The starting design is an antibody Fv set against a largely helical face of bacterial methylmalonyl-CoA mutase. All structures and changes in binding described here come from computation, not measurement.

Target sequence: MPKRQQRIIMAKMGLDSHDNGLRIVSKWLADSGYEVIYAGVYNSAERILQMTIEEGADAIGLSFLGGEHLHYTGKLLEMLRTHDLGHVKFFAGGIIPPADVVALKDMGVDAVFTPGAQRREILSVIGKCLGVSEDSVHEK

Starting design: VH: QVQLVQSGAEVKKPGSSVKVSCKAFGGIFSVKEISWVRQAPGQGLEWMGRILPILDLTNYAQKFQGRVTLIADKSTNTAYMELSSLRSEDTAVYYCAGDQPLKGPRFLAIWGQGTMVTVSS VL: DIQMTQSPSSLSASVGDRVTITCRASQGINNNLAWYQQKPEKAPKSLIYAASTLQSGVPSRFSGSGSGTDFTLTISSLQPEDFATYYCQQRHRTLLTFGGGTKVEIK

Modelled complex:
């Protein structure tokens, strides 16, 4: 019973150019059989919305270092729900203060990954959110 | 638990303005969407607009555009609704109500107790 | 704006009756519909969201169905505490619209 390959947009927002974690997690997802749409850095909410529409993305993963996580998440979630895309899964990661992890969950973010989250943890949580079994993980 | 507590009843003259407060307890105010809904005596519910404090984002129903101003004060966790150029038809109970999380189904889960505003000469 | 037509505007029923209330949207709203109960002198109370999902604590005699433009609230066995006015509400996009309400009275 093959599952349709899930598409995940991976991005950093605003002026944050630190992309090492974004690239590493993107590789882990690609190696696990996801189609990763790597948007890179310097994204606006409008650009991510347009990519979500054009690519038919199943999920968006945002990596934060610069402290604007509540603003960008709020803006993008508002845009998604007003464009009938509220079903798209939303993941946040990076350096996020504990109180702001609570705020992100209160906004309805599907998962938040803090520094130190391991490959297995991230893949397991994302797989559960997207309804993908670990049998779809392949070895390289 | 999230709770919304509104200011007390007001009696106003036509042509004046009213400002109703809605203080939020519990949760994180800046990420909560607050809607304002009114109900004239014997009438149905009427949505006036909403505010999302984290974005300073407001949207108003067409009927109230130009007369209503929604404000969020993050330092006091208080939302305000100001309605200007009052008429007798504005006599109503005014509610603030909290929407559910930005991601997910949208509905007004938490309501304030209501504020009666009476406009009479 | 999306218009919500709610019917009937009022009804009388006996305890134990099955009660059905309908809402029609002027354009498709997917499942972006909620139902509220309001008793006199009280703020509305959420019953159902996403057309069919029961709010926590709401008795199972309440159910919602429909998608697109046609939606129904059903009370399978009316209880004395169910006398109230019921409103549907859409929020498909930015604007929110209520139906006109249905007053449920005891015979």
């Amino acid at each position: 019973m093959p599952k349709r390959q899930q598409r995940i947009i991976m991005a950093k927002m605003g002026l944050d150019s630190h992309d090492n974690g974004l690239r590493i997690v993107s590789k882990w997802l690609a190696d696990s059989g996801y189609e990763v749409i790597y948007a890179g850095v310097y994204n606006s909410a409008e650009r991510i919305l347009q990519m979500t529409i054009e690519e038919g993305a199943d999920a968006i993963g945002l990596s934060f270092l610069g402290g604007e996580h509540l603003h960008y998440t709020g803006k993008l979630l508002e845009m998604l729900r007003t464009h009938d895309l509220g079903h798209v899964k939303f993941f946040a990661g990076g350096i996020i203060p504990p109180a702001d992890v609570v705020a992100l969950k209160d906004m309805g973010v599907d998962a938040v990954f803090t520094p130190g989250a391991q490959r297995r943890e991230i893949l397991s949580v994302i797989g559960k959110c997207l309804g993908v079994s670990e049998d779809s993980v392949h070895e390289k | 638990q999230v709770q919304l507590v509104q200011s007390g009843a007001e009696v106003k003259k036509p042509g004046s303005s009213v400002k109703v407060s809605c203080k939020a307890f519990g949760g994180i105010f800046s990420v909560k969407e607050i809607s304002w809904v009114r109900q004239a005596p014997g009438q149905g519910l009427e949505w006036m607009g909403r505010i999302l404090p984290i974005l300073d984002l407001t949207n108003y129903a067409q009927k109230f555009q130009g007369r209503v101003t929604l404000i969020a004060d993050k330092s006091t966790n208080t939302a305000y609704m100001e309605l200007s150029s009052l008429r007798s038809e504005d006599t109503a109970v005014y509610y603030c109500a909290g929407d559910q999380p930005l991601k997910g189904p949208r509905f007004l889960a938490i309501w304030g107790q209501g504020t009666m505003v009476t406009v009479s000469s | 704006d999306i218009q919500m037509t709610q019917s009937p505007s009022s009804l009388s029923a006996s305890v134990g009756d099955r009660v059905t209330i309908t809402c029609r949207a002027s354009q498709g709203i997917n499942n972006n519909l909620a139902w509220y109960q309001q008793k006199p002198e009280k703020a509305p109370k959420s019953l159902i969201y996403a057309a069919s999902t029961l709010q926590s604590g709401v008795p199972s005699r309440f159910s919602g169905s429909g998608s697109g433009t046609d939606f129904t609230l059903t009370i399978s066995s009316l209880q004395p505490e169910d006398f109230a006015t019921y409103y549907c509400q859409q929020r498909h996009r930015t604007l929110l619209t209520f139906g006109g309400g249905t007053k449920v009275e005891i015979k």

Numbering runs sequentially along each chain, and antibody residues are marked heavy or light. In CDR-H1, heavy Ile28 and Val31 rest on target Val102, Ala103 and Met107. In CDR-H2, heavy Ile54, Leu55 and Leu57 line the target helix from Leu70 to Glu78. In CDR-H3, heavy Leu102 and Lys103 form backbone hydrogen bonds with target Met107. Salt bridges join heavy Glu33, Arg50 and Lys103 to target Arg81, Glu78 and Asp110, respectively, and light Arg93 to target Asp84.

Compared with the start, does isoleucine in place of heavy Ser30 improve predicted binding?

Result: Yes, predicted binding improves, and the replacement is kept. Serine has no steady target contact, while isoleucine just grazes target Leu70. Extra nonpolar surface may help, though so faint a contact explains little.

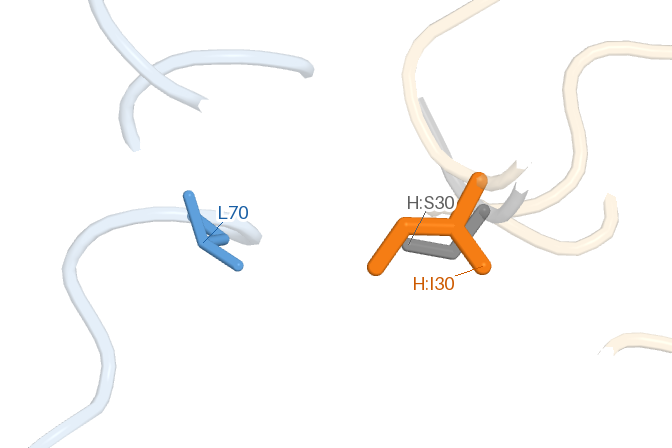
Isoleucine in place of heavy Ser30 near target Leu70, with the old side chain gray, the new one orange and the target blue. Throughout, dashed lines are the polar contacts of just the one model drawn; the text goes by what most predictions agree on, which may be fewer bonds.

Does glycine in place of heavy Arg106 reduce predicted binding?

Result: No, predicted binding roughly holds, and the best design so far is unchanged. Arginine lies against target Arg81 and hydrogen-bonds to its backbone; glycine hardly reaches it. Relief from two neighboring positive charges may offset the lost contacts.

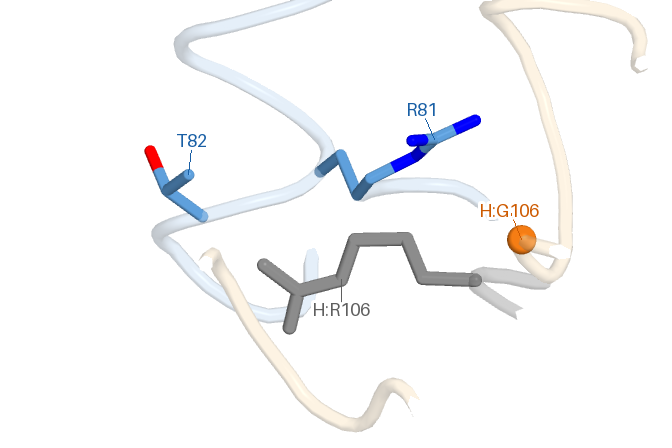
Glycine in place of heavy Arg106, with target Arg81 and Thr82.

Is tryptophan in place of heavy Leu55 deleterious to modelled binding?

Result: Yes, it is predicted to be strongly deleterious, so leucine stays. Leucine fits against target His71, Gly74 and Lys75, whereas the tryptophan design cannot be placed reliably. The large ring probably needs more room than this helix surface offers.

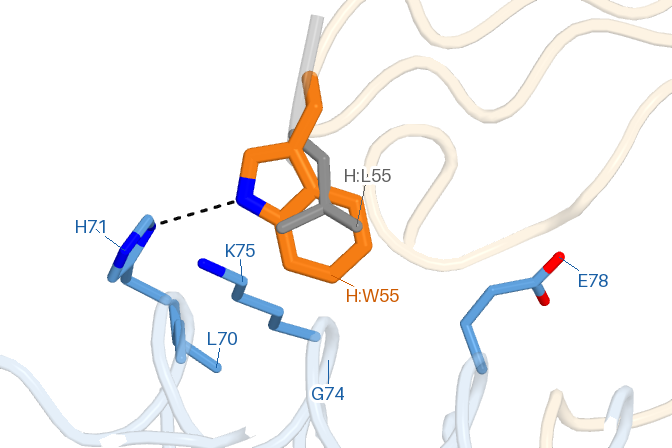
Tryptophan in place of heavy Leu55, with target Leu70, His71, Gly74, Lys75 and Glu78.

Do isoleucine in place of heavy Val31 and leucine in place of heavy Ile54 sacrifice predicted binding strength?

Result: No, predicted strength improves, and both are carried forward. Valine meets only target Met107, while the larger isoleucine also reaches Ala103 and Asp106. Heavy Leu54 retains the contact with target Leu70. Elsewhere, heavy Pro101 regains target Met107, a contact lost with the first replacement, and heavy Leu55 loses target His71. Broader helix coverage may explain the gain, but neither replacement is tested alone.

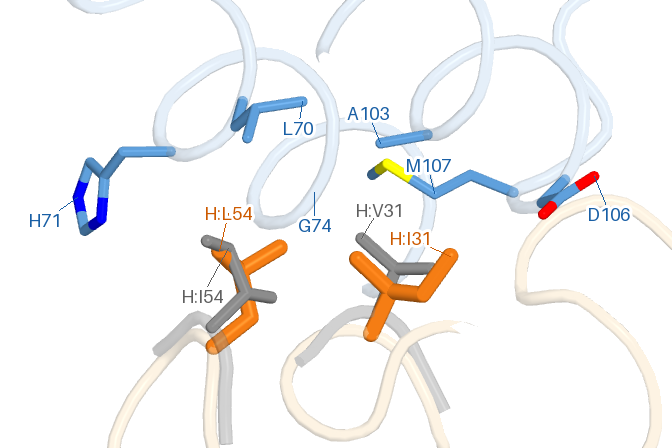
Isoleucine at heavy 31 and leucine at heavy 54, with target residues including Leu70, Ala103, Asp106 and Met107.

Against the best design so far, do histidine in place of heavy Gln100 and glycine in place of light Arg93 improve computed binding?

Result: No, computed binding declines sharply, and both are dropped. Beforehand, the glutamine brushes target Arg81 and the arginine hydrogen-bonds to the backbone of target Thr82. The new design has no dependable pose to show what changes.

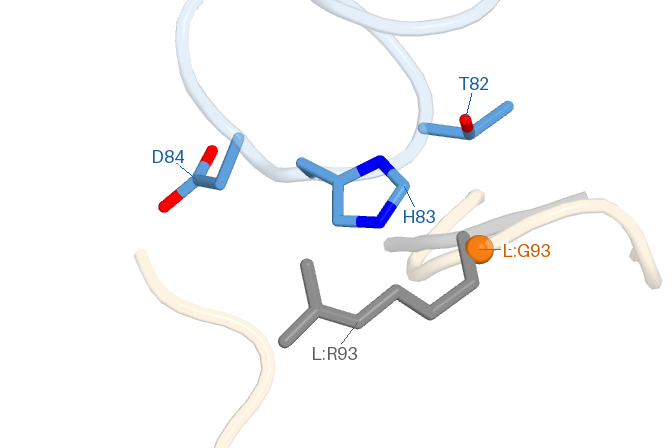
Glycine in place of light Arg93, overlaid on the earlier pose with target Thr82, His83 and Asp84.

Does histidine in place of heavy Gln100, by itself, reduce predicted binding?

Result: Yes, it greatly reduces predicted binding, so glutamine stays. No trustworthy pose emerges, and glutamine's faint contact with target Arg81 does not explain the loss. Histidine could account for the previous decline, leaving the effect of light Gly93 unknown.

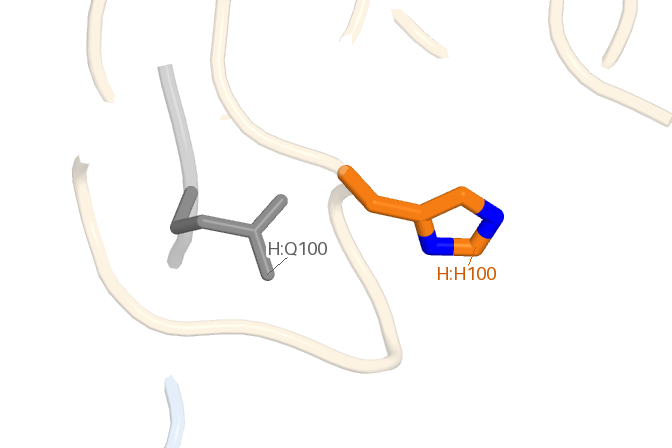
Histidine in place of heavy Gln100 on the earlier pose, with no target residue near enough to draw.

Are aspartate in place of heavy Glu33 and lysine in place of heavy Leu55 deleterious to predicted binding?

Result: Yes, the pair is predicted to be highly deleterious and is discarded. Glutamate forms a salt bridge with target Arg81, and leucine now lies on target Gly74, Lys75 and Glu78; the new contacts are uncertain. Lysine may be a poor substitute for nonpolar packing beside target Lys75, although its effect is not isolated.

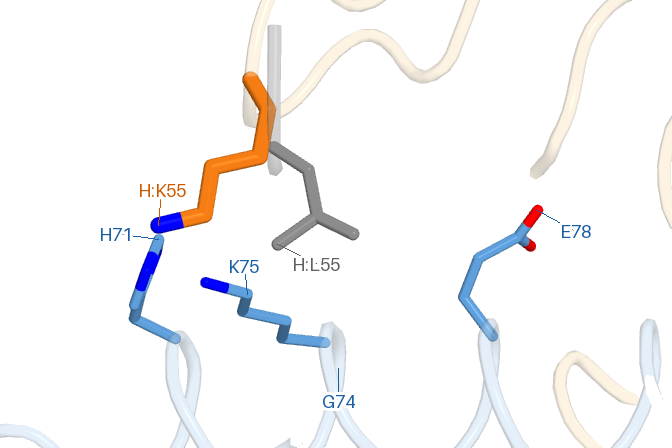
Lysine in place of heavy Leu55, overlaid on the earlier pose with target His71, Gly74, Lys75 and Glu78.

Does combining histidine in place of heavy Gln100 with glycine in place of heavy Arg106 sacrifice modelled binding strength?

Result: Yes, much modelled strength is sacrificed, and neither is kept. Both original residues touch target Arg81, but the altered antibody has no reliable placement. Their earlier separate tests point to histidine as the likelier cause.

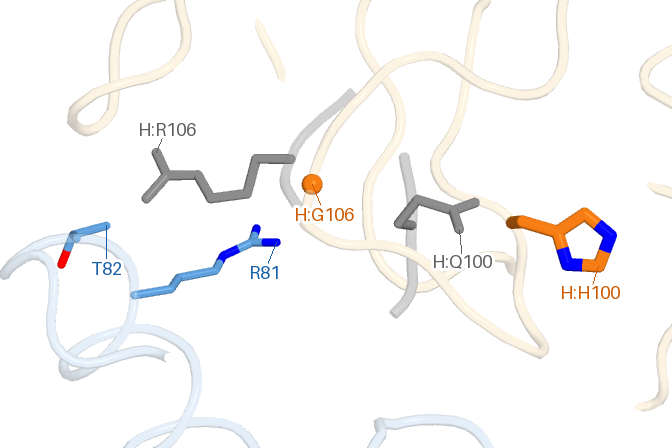
Histidine at heavy 100 and glycine at heavy 106, overlaid on the earlier pose with target Arg81 and Thr82.

Compared with the best design so far, do phenylalanine in place of heavy Leu57 and alanine in place of heavy Pro101 improve predicted binding?

Result: No, predicted binding declines steeply, and both are set aside. Leucine rests on target Glu78 and proline on target Met107. Without a credible new pose or separate tests, the cause remains open.

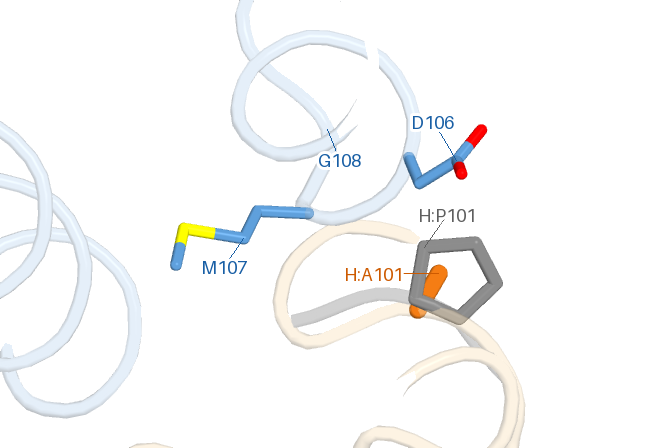
Alanine in place of heavy Pro101, with target Asp106, Met107 and Gly108.

Do arginine in place of heavy Leu54 and glutamate in place of heavy Asp99 reduce computed binding?

Result: Yes, computed binding falls a long way, and neither is retained. Leucine contacts target Leu70, and aspartate pairs with target Arg81. The new arrangement is unresolved; either a charge on the nonpolar patch or a longer acid in the salt bridge might disturb the fit.

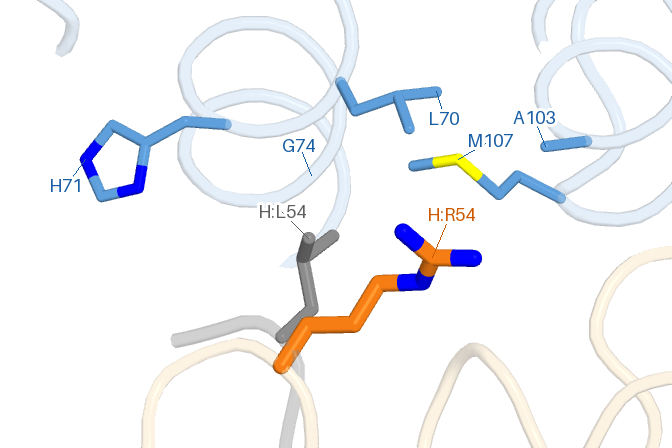
Arginine in place of heavy Leu54, overlaid on the earlier pose with target residues including Leu70, His71 and Gly74.

Is valine in place of heavy Pro101 deleterious to predicted binding?

Result: Yes, it is predicted to be severely deleterious and is rejected. Proline sits against target Met107, while valine's contacts cannot be assigned with confidence. A side chain that branches so near the backbone may suit this loop poorly.

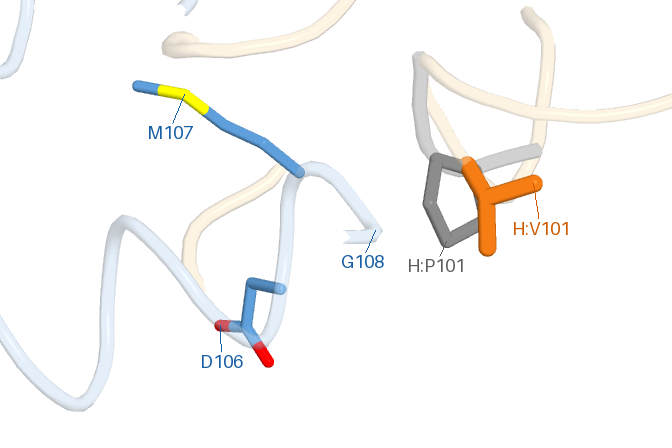
Valine in place of heavy Pro101, with target Asp106, Met107 and Gly108.

Do serine in place of heavy Ile30 and lysine in place of heavy Pro101 sacrifice expected binding strength?

Result: Yes, expected strength drops greatly, and both are discarded. Neither residue at heavy 30 makes steady target contact here, and lysine only skims target Asp106 and Met107. Heavy Ile28 and Ile31 lose target Ala103, and Ile31 also loses Asp106. New contacts, including a salt bridge from heavy Arg106 to target Glu78, apparently fail to compensate.

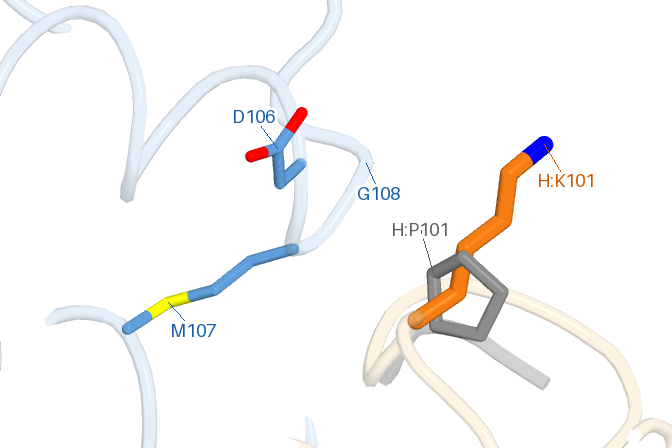
Lysine in place of heavy Pro101, with target Asp106, Met107 and Gly108.

Relative to the best design so far, do arginine in place of heavy Ile28 and lysine in place of heavy Arg106 improve predicted binding?

Result: No, predicted binding declines heavily, and neither is adopted. Heavy Arg28 gains a salt bridge with target Asp100 but gives up target Val102. Heavy Lys106 lacks arginine's hydrogen bond to the backbone of target Arg81, and heavy Lys103 loses target Lys89 and Phe90. Since glycine is tolerated at heavy 106 earlier, lost nonpolar packing at heavy 28 seems the likelier cause.

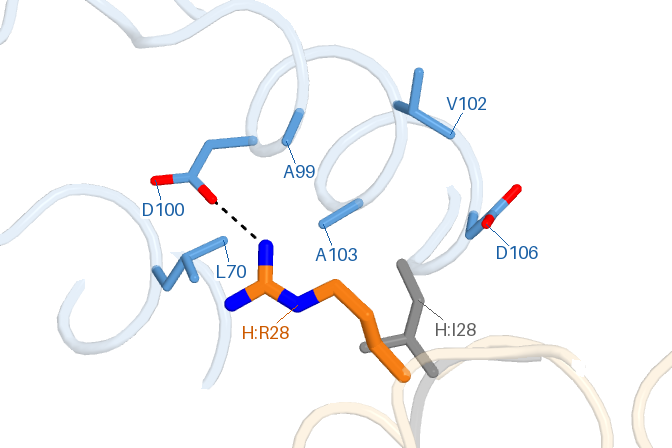
Arginine in place of heavy Ile28, with target residues including Asp100, Val102 and Ala103.

Does methionine in place of heavy Leu52 reduce modelled binding?

Result: Yes, modelled binding is much reduced, so leucine stays. Leucine only grazes target Glu78, and the methionine design yields no reliable pose. The contacts do not explain this loss.

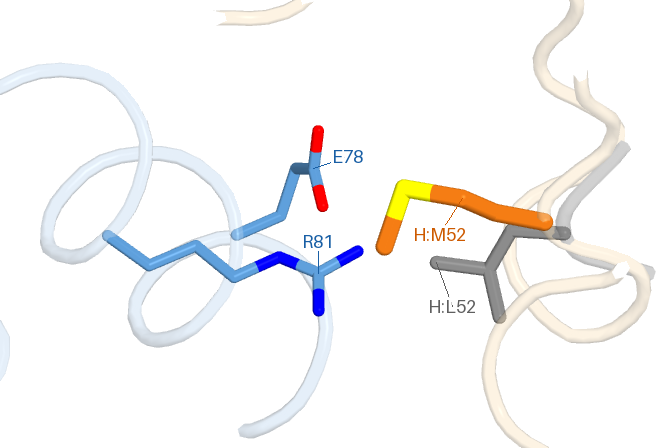
Methionine in place of heavy Leu52, overlaid on the earlier pose with target Glu78 and Arg81.

Are aspartate in place of heavy Glu33 and arginine in place of heavy Pro101 deleterious to predicted binding?

Result: No, the pair is predicted to be advantageous and is kept. The shorter aspartate loses the salt bridge with target Arg81 and remains near the like charge of target Glu78. Arginine contacts target Gly108, whereas proline meets Met107. Elsewhere, heavy Arg106 gains a salt bridge with target Glu78, heavy Leu54 reaches target His71, and light Arg93 adds a backbone hydrogen bond to target Arg81. These adjustments may underlie the gain, which cannot be credited to either replacement alone.

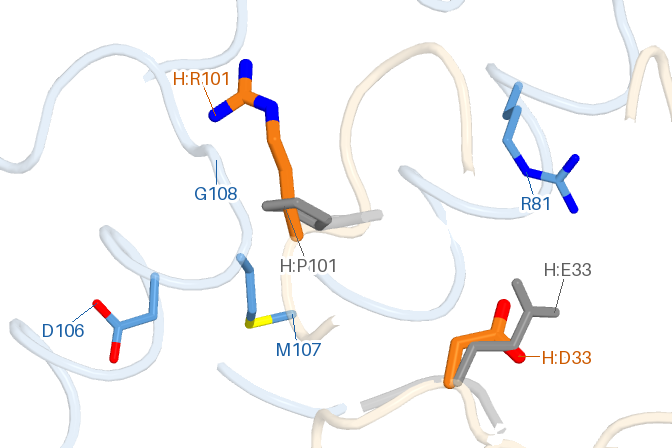
Arginine at heavy 101 and aspartate at heavy 33, with target Arg81, Asp106, Met107 and Gly108.

This last design is the best overall, carrying heavy Ile30, Ile31, Asp33, Leu54 and Arg101. It is predicted to bind far better than the start, with a confidently modelled interface.

Final design: VH: QVQLVQSGAEVKKPGSSVKVSCKAFGGIFIIKDISWVRQAPGQGLEWMGRILPLLDLTNYAQKFQGRVTLIADKSTNTAYMELSSLRSEDTAVYYCAGDQRLKGPRFLAIWGQGTMVTVSS VL: DIQMTQSPSSLSASVGDRVTITCRASQGINNNLAWYQQKPEKAPKSLIYAASTLQSGVPSRFSGSGSGTDFTLTISSLQPEDFATYYCQQRHRTLLTFGGGTKVEIK

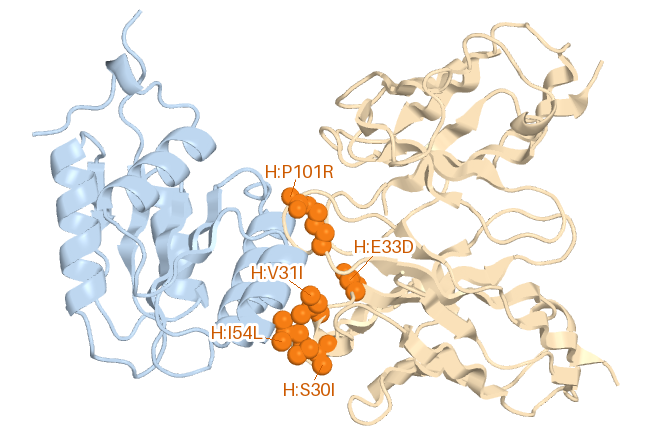
The final complex, with the target pale blue, the antibody pale orange and side chains that differ from the start as orange spheres.

Against this target, the predictions favor medium-sized nonpolar side chains on the helices: isoleucines at heavy 28 and 31 over target Val102, Ala103 and Met107, another at heavy 30, and leucines at heavy 54, 55 and 57 along target Leu70 to Glu78. Heavy Leu102 and Lys103, never varied, supply backbone hydrogen bonds to target Met107. Positive side chains at heavy 50, 103 and 106 and light 93 meet target Glu78, Asp110 and Asp84, although heavy 106 tolerates glycine in an early design. Heavy Asp33 and Arg101 are favored as a pair.

The predictions argue against tryptophan at heavy 55, histidine at heavy 100, valine at heavy 101 and methionine at heavy 52. On the weaker evidence of paired replacements, they also discourage positive charges at the nonpolar positions heavy 28, 54 and 55.